Target, pyridoxamine 5'-phosphate oxidase from Aquificota: MLPKELFDLMRELSIFPAVLATVDAGGDMHQTFITWLYPIEQNLIRMALSSNSKSAQNMIQTQKASLFFFAPNTAIACYGSVRLVKERIESVKFPVNVFEMEVQKVENCLFPGGTVLGVVPFMHTGNLQKAAELDSLVLEALKG

Starting binder, a nanobody of 112 residues: EVQLVESGGGLVQAGGSLRLSCVASGITLGFYQMAWYRQPPGNERDWVATIVFGVTQYADSVKGRFTVSRDNAKNTLYLQMNSLEPEDTATYYCWDYKRNIWGQGTLVTVSS

Structure prediction before any mutation:
Amino acid sequence: MLPKELFDLMRELSIFPAVLATVDAGGDMHQTFITWLYPIEQNLIRMALSSNSKSAQNMIQTQKASLFFFAPNTAIACYGSVRLVKERIESVKFPVNVFEMEVQKVENCLFPGGTVLGVVPFMHTGNLQKAAELDSLVLEALKG
Amino acid sequence: EVQLVESGGGLVQAGGSLRLSCVASGITLGFYQMAWYRQPPGNERDWVATIVFGVTQYADSVKGRFTVSRDNAKNTLYLQMNSLEPEDTATYYCWDYKRNIWGQGTLVTVSS
């Protein structure tokens, strides 16, 4: 299960930067940066991605994923099974899949003698108000 | 009700300094992404500075002169403006990313 402090922090923030790792049927790995994440429960994480992305295609094909999180005093990997729960978010003008990961394993990756000071800082570089509106629409869809 | 209220604006001579405050009510700021924007008379709002978890970024026009900071105990975002120039004359707004809300603004006038 997600640590309680991380779970609470993820729900407190609107978007949460993480690394998503996926595999295809041939065993080839893919990693990407995502921010559209929301933990429904400590063992249940929803995420949203473009339906055309390699990560979305991999998750449909192999139903496996890993999420890596950085937060204060935290570096952890979550592994689990994923399923497609929405093919599209109606309020969003382009195709976005919603996946749900059931967390099966949590691995503490923080080594003795070092710590992480915070979440990866992220800001939008374009129209900030439109970006915030889009994030809000996606987040609502992740919660429902 | 969630609100952002800017204060600390006023008339200052070129080369002077001013500190703006943005006080949040109805919400605890926490780690949220916050930003300062400014709107010069007759122009659009321009990005000035952003703070995310204590990491800061600045527009080139203010880098080295302006400093954004946050005091979570006072639920307040600050903008320290040094070496002010007439071109800094604008209404300054704070913006909260999470709720996509703006304050009402505080006017800064820099006289030559």

The site combined helical residues of the target (E12, L128, Q129, A132, D135) with two stretches of loop, around L13 and from V119 to H124. Much of it was nonpolar, with acidic groups at E12 and D135. The nanobody met it with all three CDRs and with framework residues Y37 and W47. Numbering is sequential along each chain, not by an antibody scheme.

All structures and binding effects described here were predicted by computation, not measured in a laboratory. Each round tested one substitution in the parent, the best design up to that point.

## Round 1: Q33E

In CDR1, Q33 rested against target M123, and Q33E exchanged its amide for a carboxylate. The variant was a far poorer predicted binder and could not be placed reliably on the target. A charge beside a nonpolar methionine may have lost its water without gaining a polar partner.

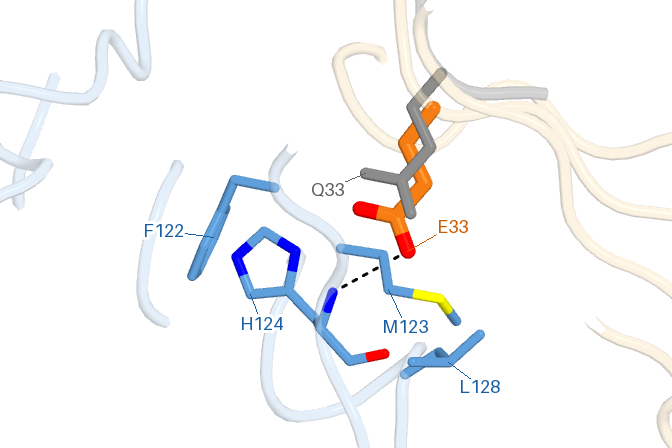
Q33E near target M123 and H124, with the old side chain gray, the new one orange and target residues blue. Only one of the repeated predictions is pictured each time, with dashes for its possible hydrogen bonds; some don't hold up in repeat predictions, and the text doesn't count them.

## Round 2: Y97F

Y97, in CDR3, lay against target I15, H124, A132 and D135 and hydrogen-bonded to D135. Y97F removed only its hydroxyl. The result was a poorer predicted binder, with no dependable pose. The hydroxyl probably helped anchor the ring, since phenylalanine cannot donate a hydrogen bond to aspartate.

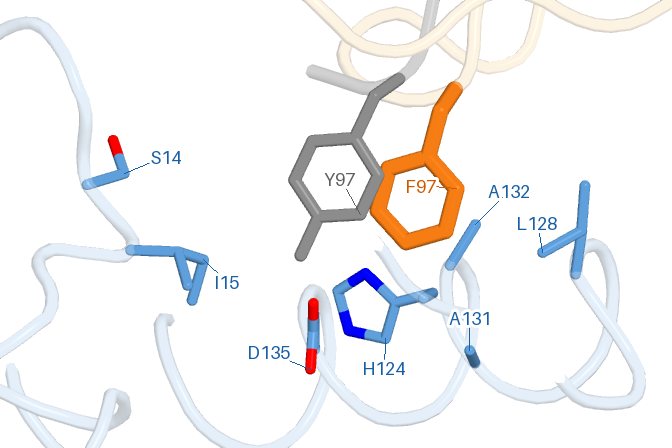
Y97F with target I15, H124, A132 and D135.

## Round 3: F53L

F53L replaced a CDR2 ring that touched target L13 and V119 with a smaller, branched hydrophobe. This gave a better predicted binder, which became the parent.

L53 kept only the V119 contact. Binder Y32 gained target I15 and a hydrogen bond to the F122 backbone, binder Y37 traded packing on target L128 for a hydrogen bond to Q129, and binder Q33 left target M123. Leucine may have let the surrounding residues settle more favorably.

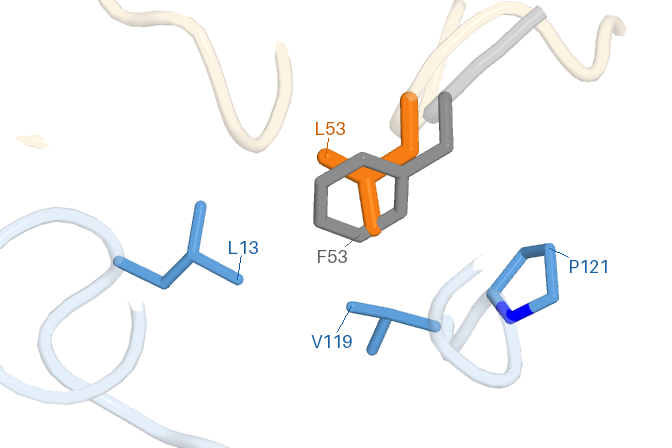
F53L with target L13, V119 and P121.

## Round 4: K98N

K98, in CDR3, only grazed target E12 and S14 in this parent. K98N made it shorter and neutral. The variant was a better predicted binder, and the new parent carried F53L+K98N.

The pose shifted, and the N98 backbone hydrogen-bonded to both the backbone and side chain of target S14. Binder F31 gained target L117 and G118, while binder Y32 moved from target I15 and F122 to V119. Binder W47 lost target M123. A compact residue perhaps allowed CDR3 to approach closely enough for backbone pairing.

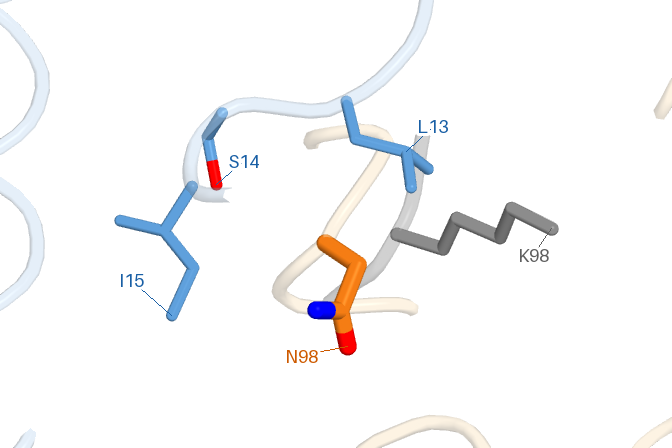
K98N with target L13, S14 and I15, the K98 binder laid onto the N98 pose.

## Round 5: L29S

L29S put a small polar residue at a CDR1 position that had no consistent contact with the target. It produced a far poorer predicted binder, with no reliable pose. Interface contacts did not explain this, though leucine may have supported the shape of CDR1 from within.

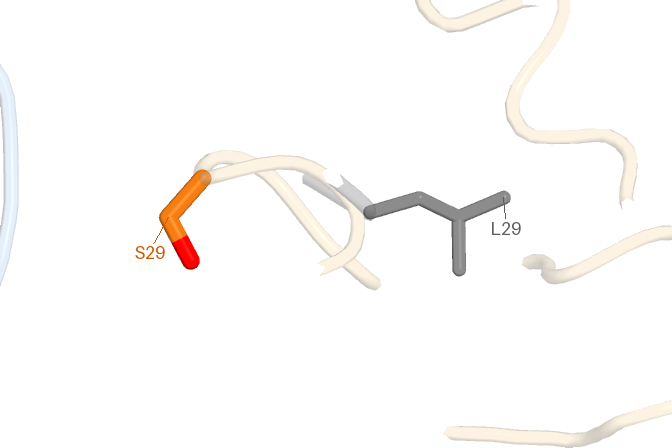
L29S, the variant laid onto the parent's pose, with no target residue close enough to draw.

## Round 6: F31Y

In CDR1, F31 covered target L117, G118, V119 and P121, and F31Y added a hydroxyl to its ring. The tyrosine variant was a much poorer predicted binder. Y31 retained L117 and G118 but lost V119 and P121. With no hydrogen bond to the target to repay it, the hydroxyl probably suited this nonpolar patch badly.

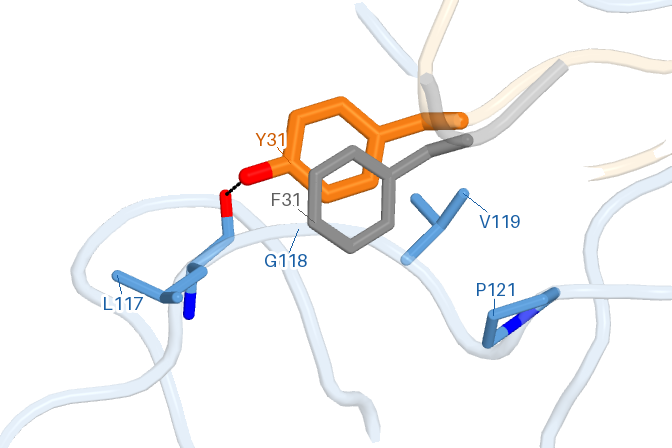
F31Y with target L117, G118, V119 and P121.

## Round 7: Y97R

By now binder Y97 packed against target H124, L128 and A132, with hydrogen bonds to H124, D135 and the backbone of A131 and A132. Y97R introduced a flexible, positive side chain. It was a poorer predicted binder.

R97 formed a salt bridge with target D135 and touched A131 and A132, but lost H124 and L128. Binder Q33 also lost its bond to the target H124 side chain. An ion pair apparently could not replace tyrosine's combined packing and hydrogen bonding.

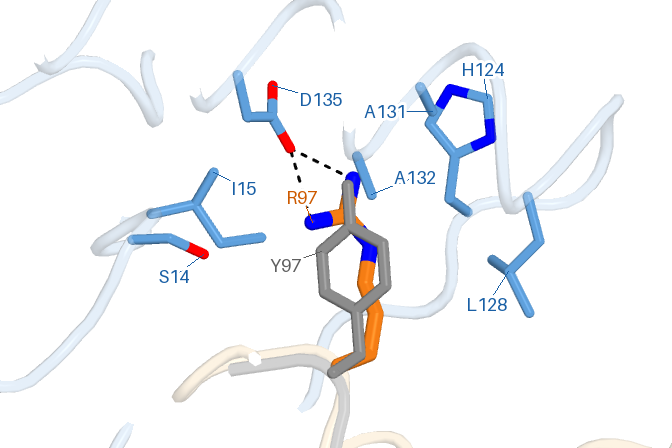
Y97R with target H124, L128, A132 and D135.

## Round 8: R99Y

R99, in CDR3, lay along target E12 and L13 and formed a salt bridge with E12. R99Y substituted a neutral aromatic. A far poorer predicted binder resulted, and its position on the target was uncertain. Losing the positive charge opposite the glutamate was a likely cause.

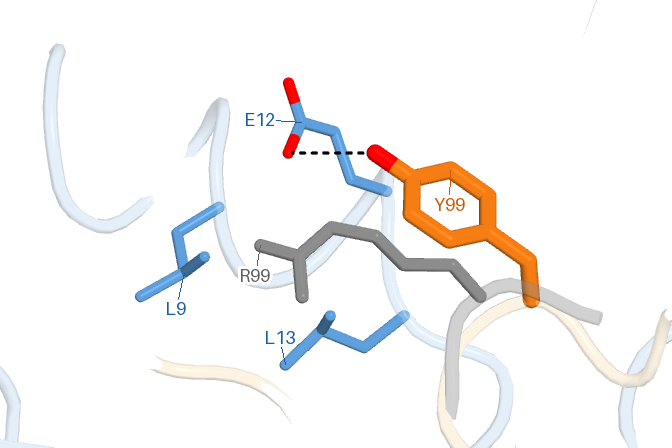
R99Y with target L9, E12 and L13.

## Round 9: Q33W

In this parent, binder Q33 touched target M123 and hydrogen-bonded to the backbone and side chain of H124. Q33W installed a bulky indole. This was a much poorer predicted binder, without a trustworthy pose. Tryptophan probably crowded the site and could not reproduce the amide's hydrogen bonds.

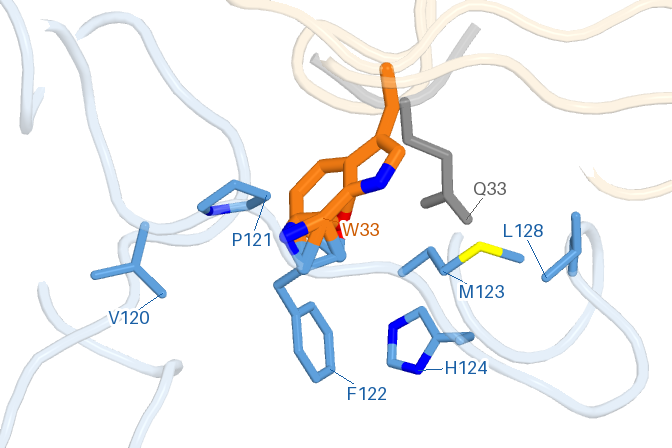
Q33W with target F122, M123, H124 and L128.

## Round 10: L53A

Binder L53 now sat on target P121, and L53A trimmed it to a methyl group. The alanine variant was a far poorer predicted binder. A53 still touched P121, so the contacts alone did not explain the drop. It presumably buried less nonpolar surface than leucine.

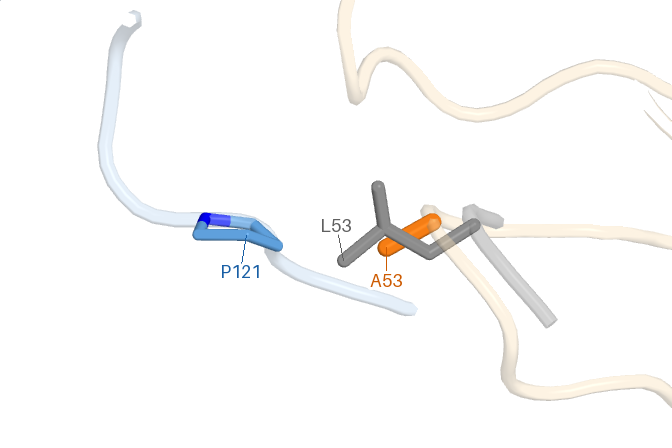
L53A beside target P121.

## Round 11: N98M

Binder N98 held target S14 through its backbone, and N98M gave it a longer, nonpolar side chain. The change made a poorer predicted binder.

M98 kept the S14 bonds and added packing on target L13, I15 and P17. However, binder Q33 lost its bond to the target H124 side chain, binder Y97 its bond to the target A131 backbone, and binder V52 its contact with target F122. The extra bulk may have displaced these more useful interactions.

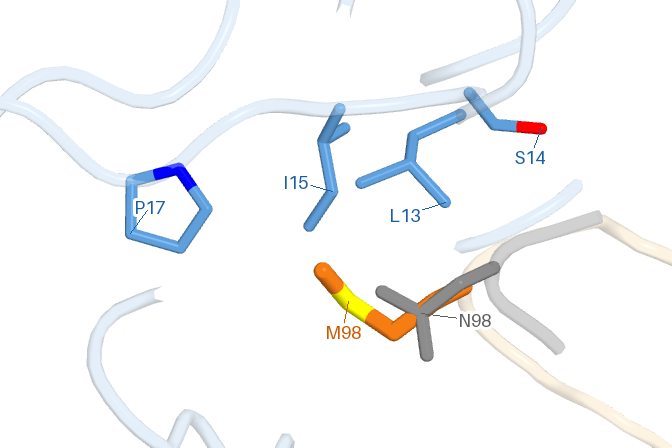
N98M with target L13, S14, I15 and P17.

## Round 12: L53D

L53D placed a carboxylate where binder leucine rested on target P121. It gave a much poorer predicted binder that could not be positioned with confidence. Proline offers a nonpolar ring and no backbone NH, so aspartate probably found nothing to offset the burial of its charge.

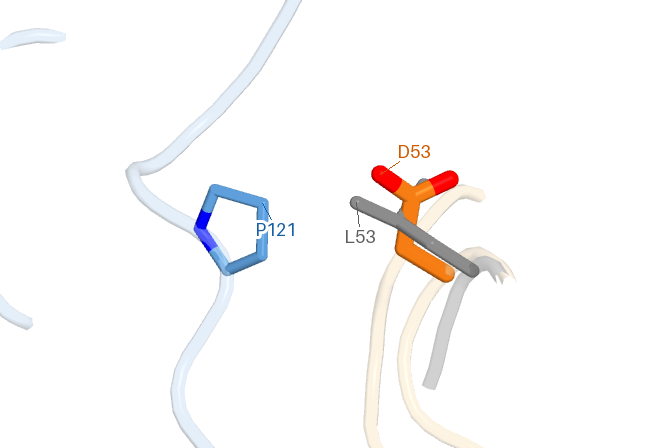
L53D beside target P121.

## Round 13: Q57M

Q57, in CDR2, leaned on target M123. Q57M replaced its amide with a nonpolar side chain of similar length. The variant was a far poorer predicted binder, with no reliable pose. Methionines often pack well together, and the parent's contacts offered no explanation.

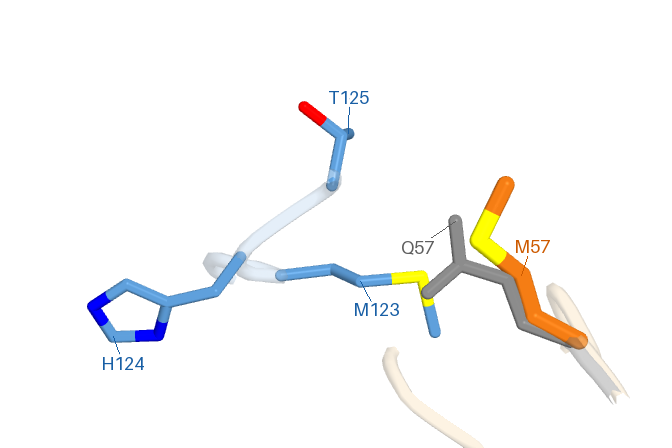
Q57M near target M123, H124 and T125, the variant laid onto the parent's pose.

## Round 14: N98Y

N98Y put a large ring on the binder residue whose backbone paired with target S14. This variant was a poorer predicted binder.

Y98 kept the backbone pairing, touched target L13, I15, P17, V119 and F122, and hydrogen-bonded to the V120 and F122 backbone. Yet binder Q33 and Y97 both lost their bonds to the target H124 side chain. As with methionine, filling this space seemed to disturb the network around H124.

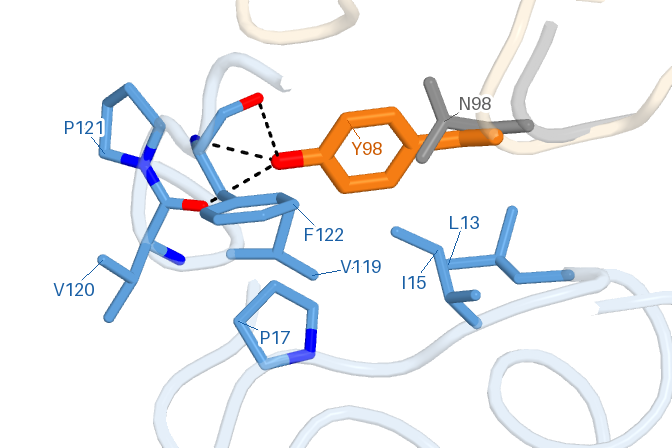
N98Y with target L13, I15, P17, V119 and F122.

## Round 15: Q33E

Q33E was tried again, this time in the F53L+K98N parent, where binder Q33 touched target M123 and hydrogen-bonded to H124. Here it was a better predicted binder, and it became the parent.

E33 kept M123 and the bonds to the H124 backbone and side chain, and also packed against H124. Binder Y37 regained target L128, while binder V52 lost target F122. Unlike in round 1, the position already had hydrogen-bonding partners, which probably satisfied the carboxylate. The effect of this substitution thus depended on the rest of the binder.

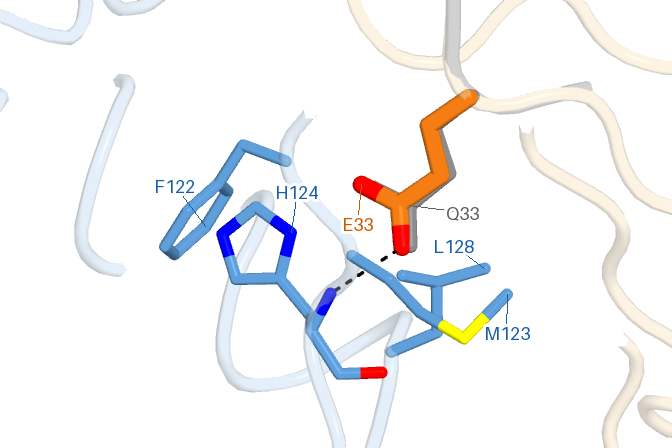
Q33E with target F122, M123, H124 and L128.

## Round 16: Y97T

Binder Y97 packed on target H124, L128, A131 and A132 and hydrogen-bonded to H124, D135 and the helix backbone. Y97T kept a hydroxyl on a much shorter side chain. The outcome was a poorer predicted binder. T97 touched only target L128, its hydroxyl apparently too near the binder's backbone to reach D135.

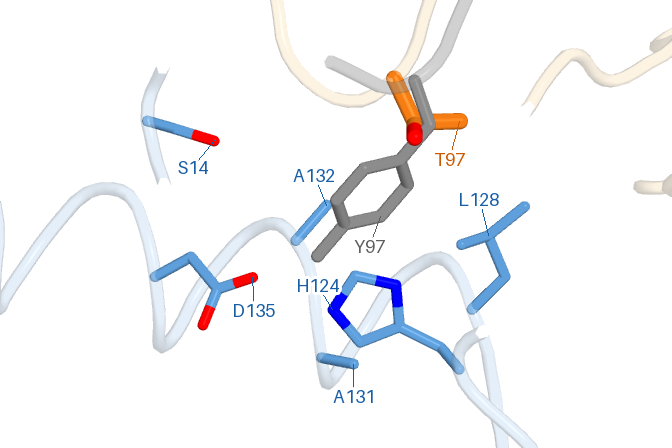
Y97T with target H124, L128, A132 and D135.

## Round 17: Y97N

Y97N replaced the same binder tyrosine, spanning target H124 to D135, with a short amide. It too was a poorer predicted binder. N97 hydrogen-bonded to target H124 and, through its backbone, to S14, but lost the helix contacts. All the substitutions here suggested that ring and hydroxyl were needed together.

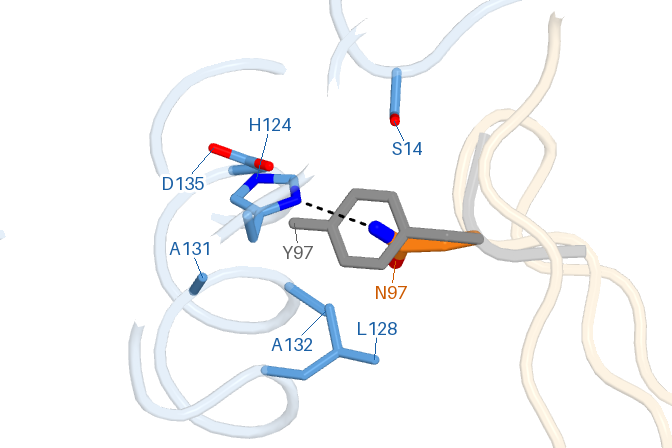
Y97N with target S14, H124, A132 and D135.

## Round 18: R99G

R99G removed the binder side chain that packed on target E12 and L13 and formed the salt bridge with E12. Glycine made a far poorer predicted binder. G99 had no lasting target contact, although binder N98 gained target L13 and further bonds to S14. As with R99Y, the missing salt bridge was a likely cause, and glycine may also have loosened CDR3.

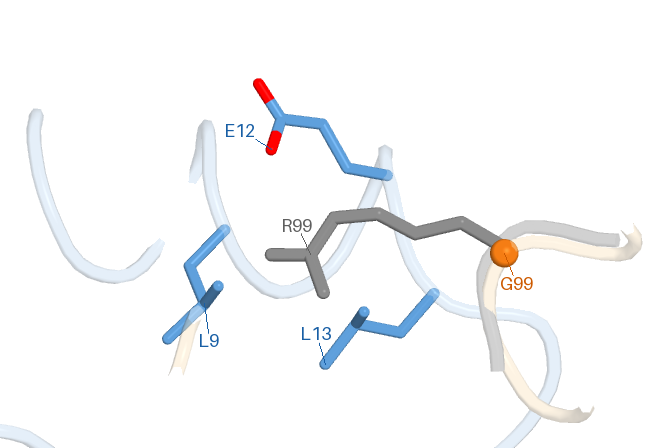
R99G with target L9, E12 and L13.

## The resulting design

The best design carried Q33E+F53L+K98N. It was a far better predicted binder than the start, although its modelled interface was only moderately confident.

Final sequence: EVQLVESGGGLVQAGGSLRLSCVASGITLGFYEMAWYRQPPGNERDWVATIVLGVTQYADSVKGRFTVSRDNAKNTLYLQMNSLEPEDTATYYCWDYNRNIWGQGTLVTVSS

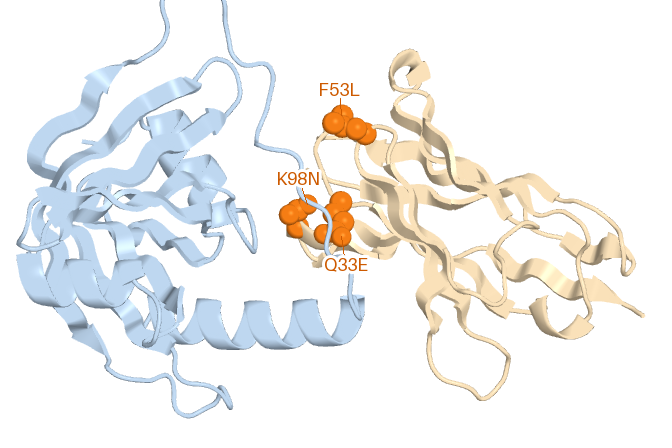
The whole final complex, with the target pale blue, the binder pale orange and the side chains that differ from the start as orange spheres.

## What this target wants

In CDR3, the predictions favored tyrosine at binder position 97, linking target H124 to the helix at D135, and arginine at 99, opposite target E12. Between them, a compact asparagine at 98 suited the backbone pairing with target S14.

Along the target's L117 to M123 loop, they favored nonpolar binder side chains of the right size: phenylalanine at 31 and leucine at 53. Glutamate at binder position 33 was favored only in the pose where it could hydrogen-bond to target H124. Binder L29 and Q57 were best retained, for reasons the contacts left unclear.

The predictions disfavored bulk at binder positions 33 and 98, a hydroxyl at 31, a tiny or acidic residue at 53, and every replacement tried at 97 and 99. Extra contacts did not improve predicted binding when they came with the loss of hydrogen bonds to target H124.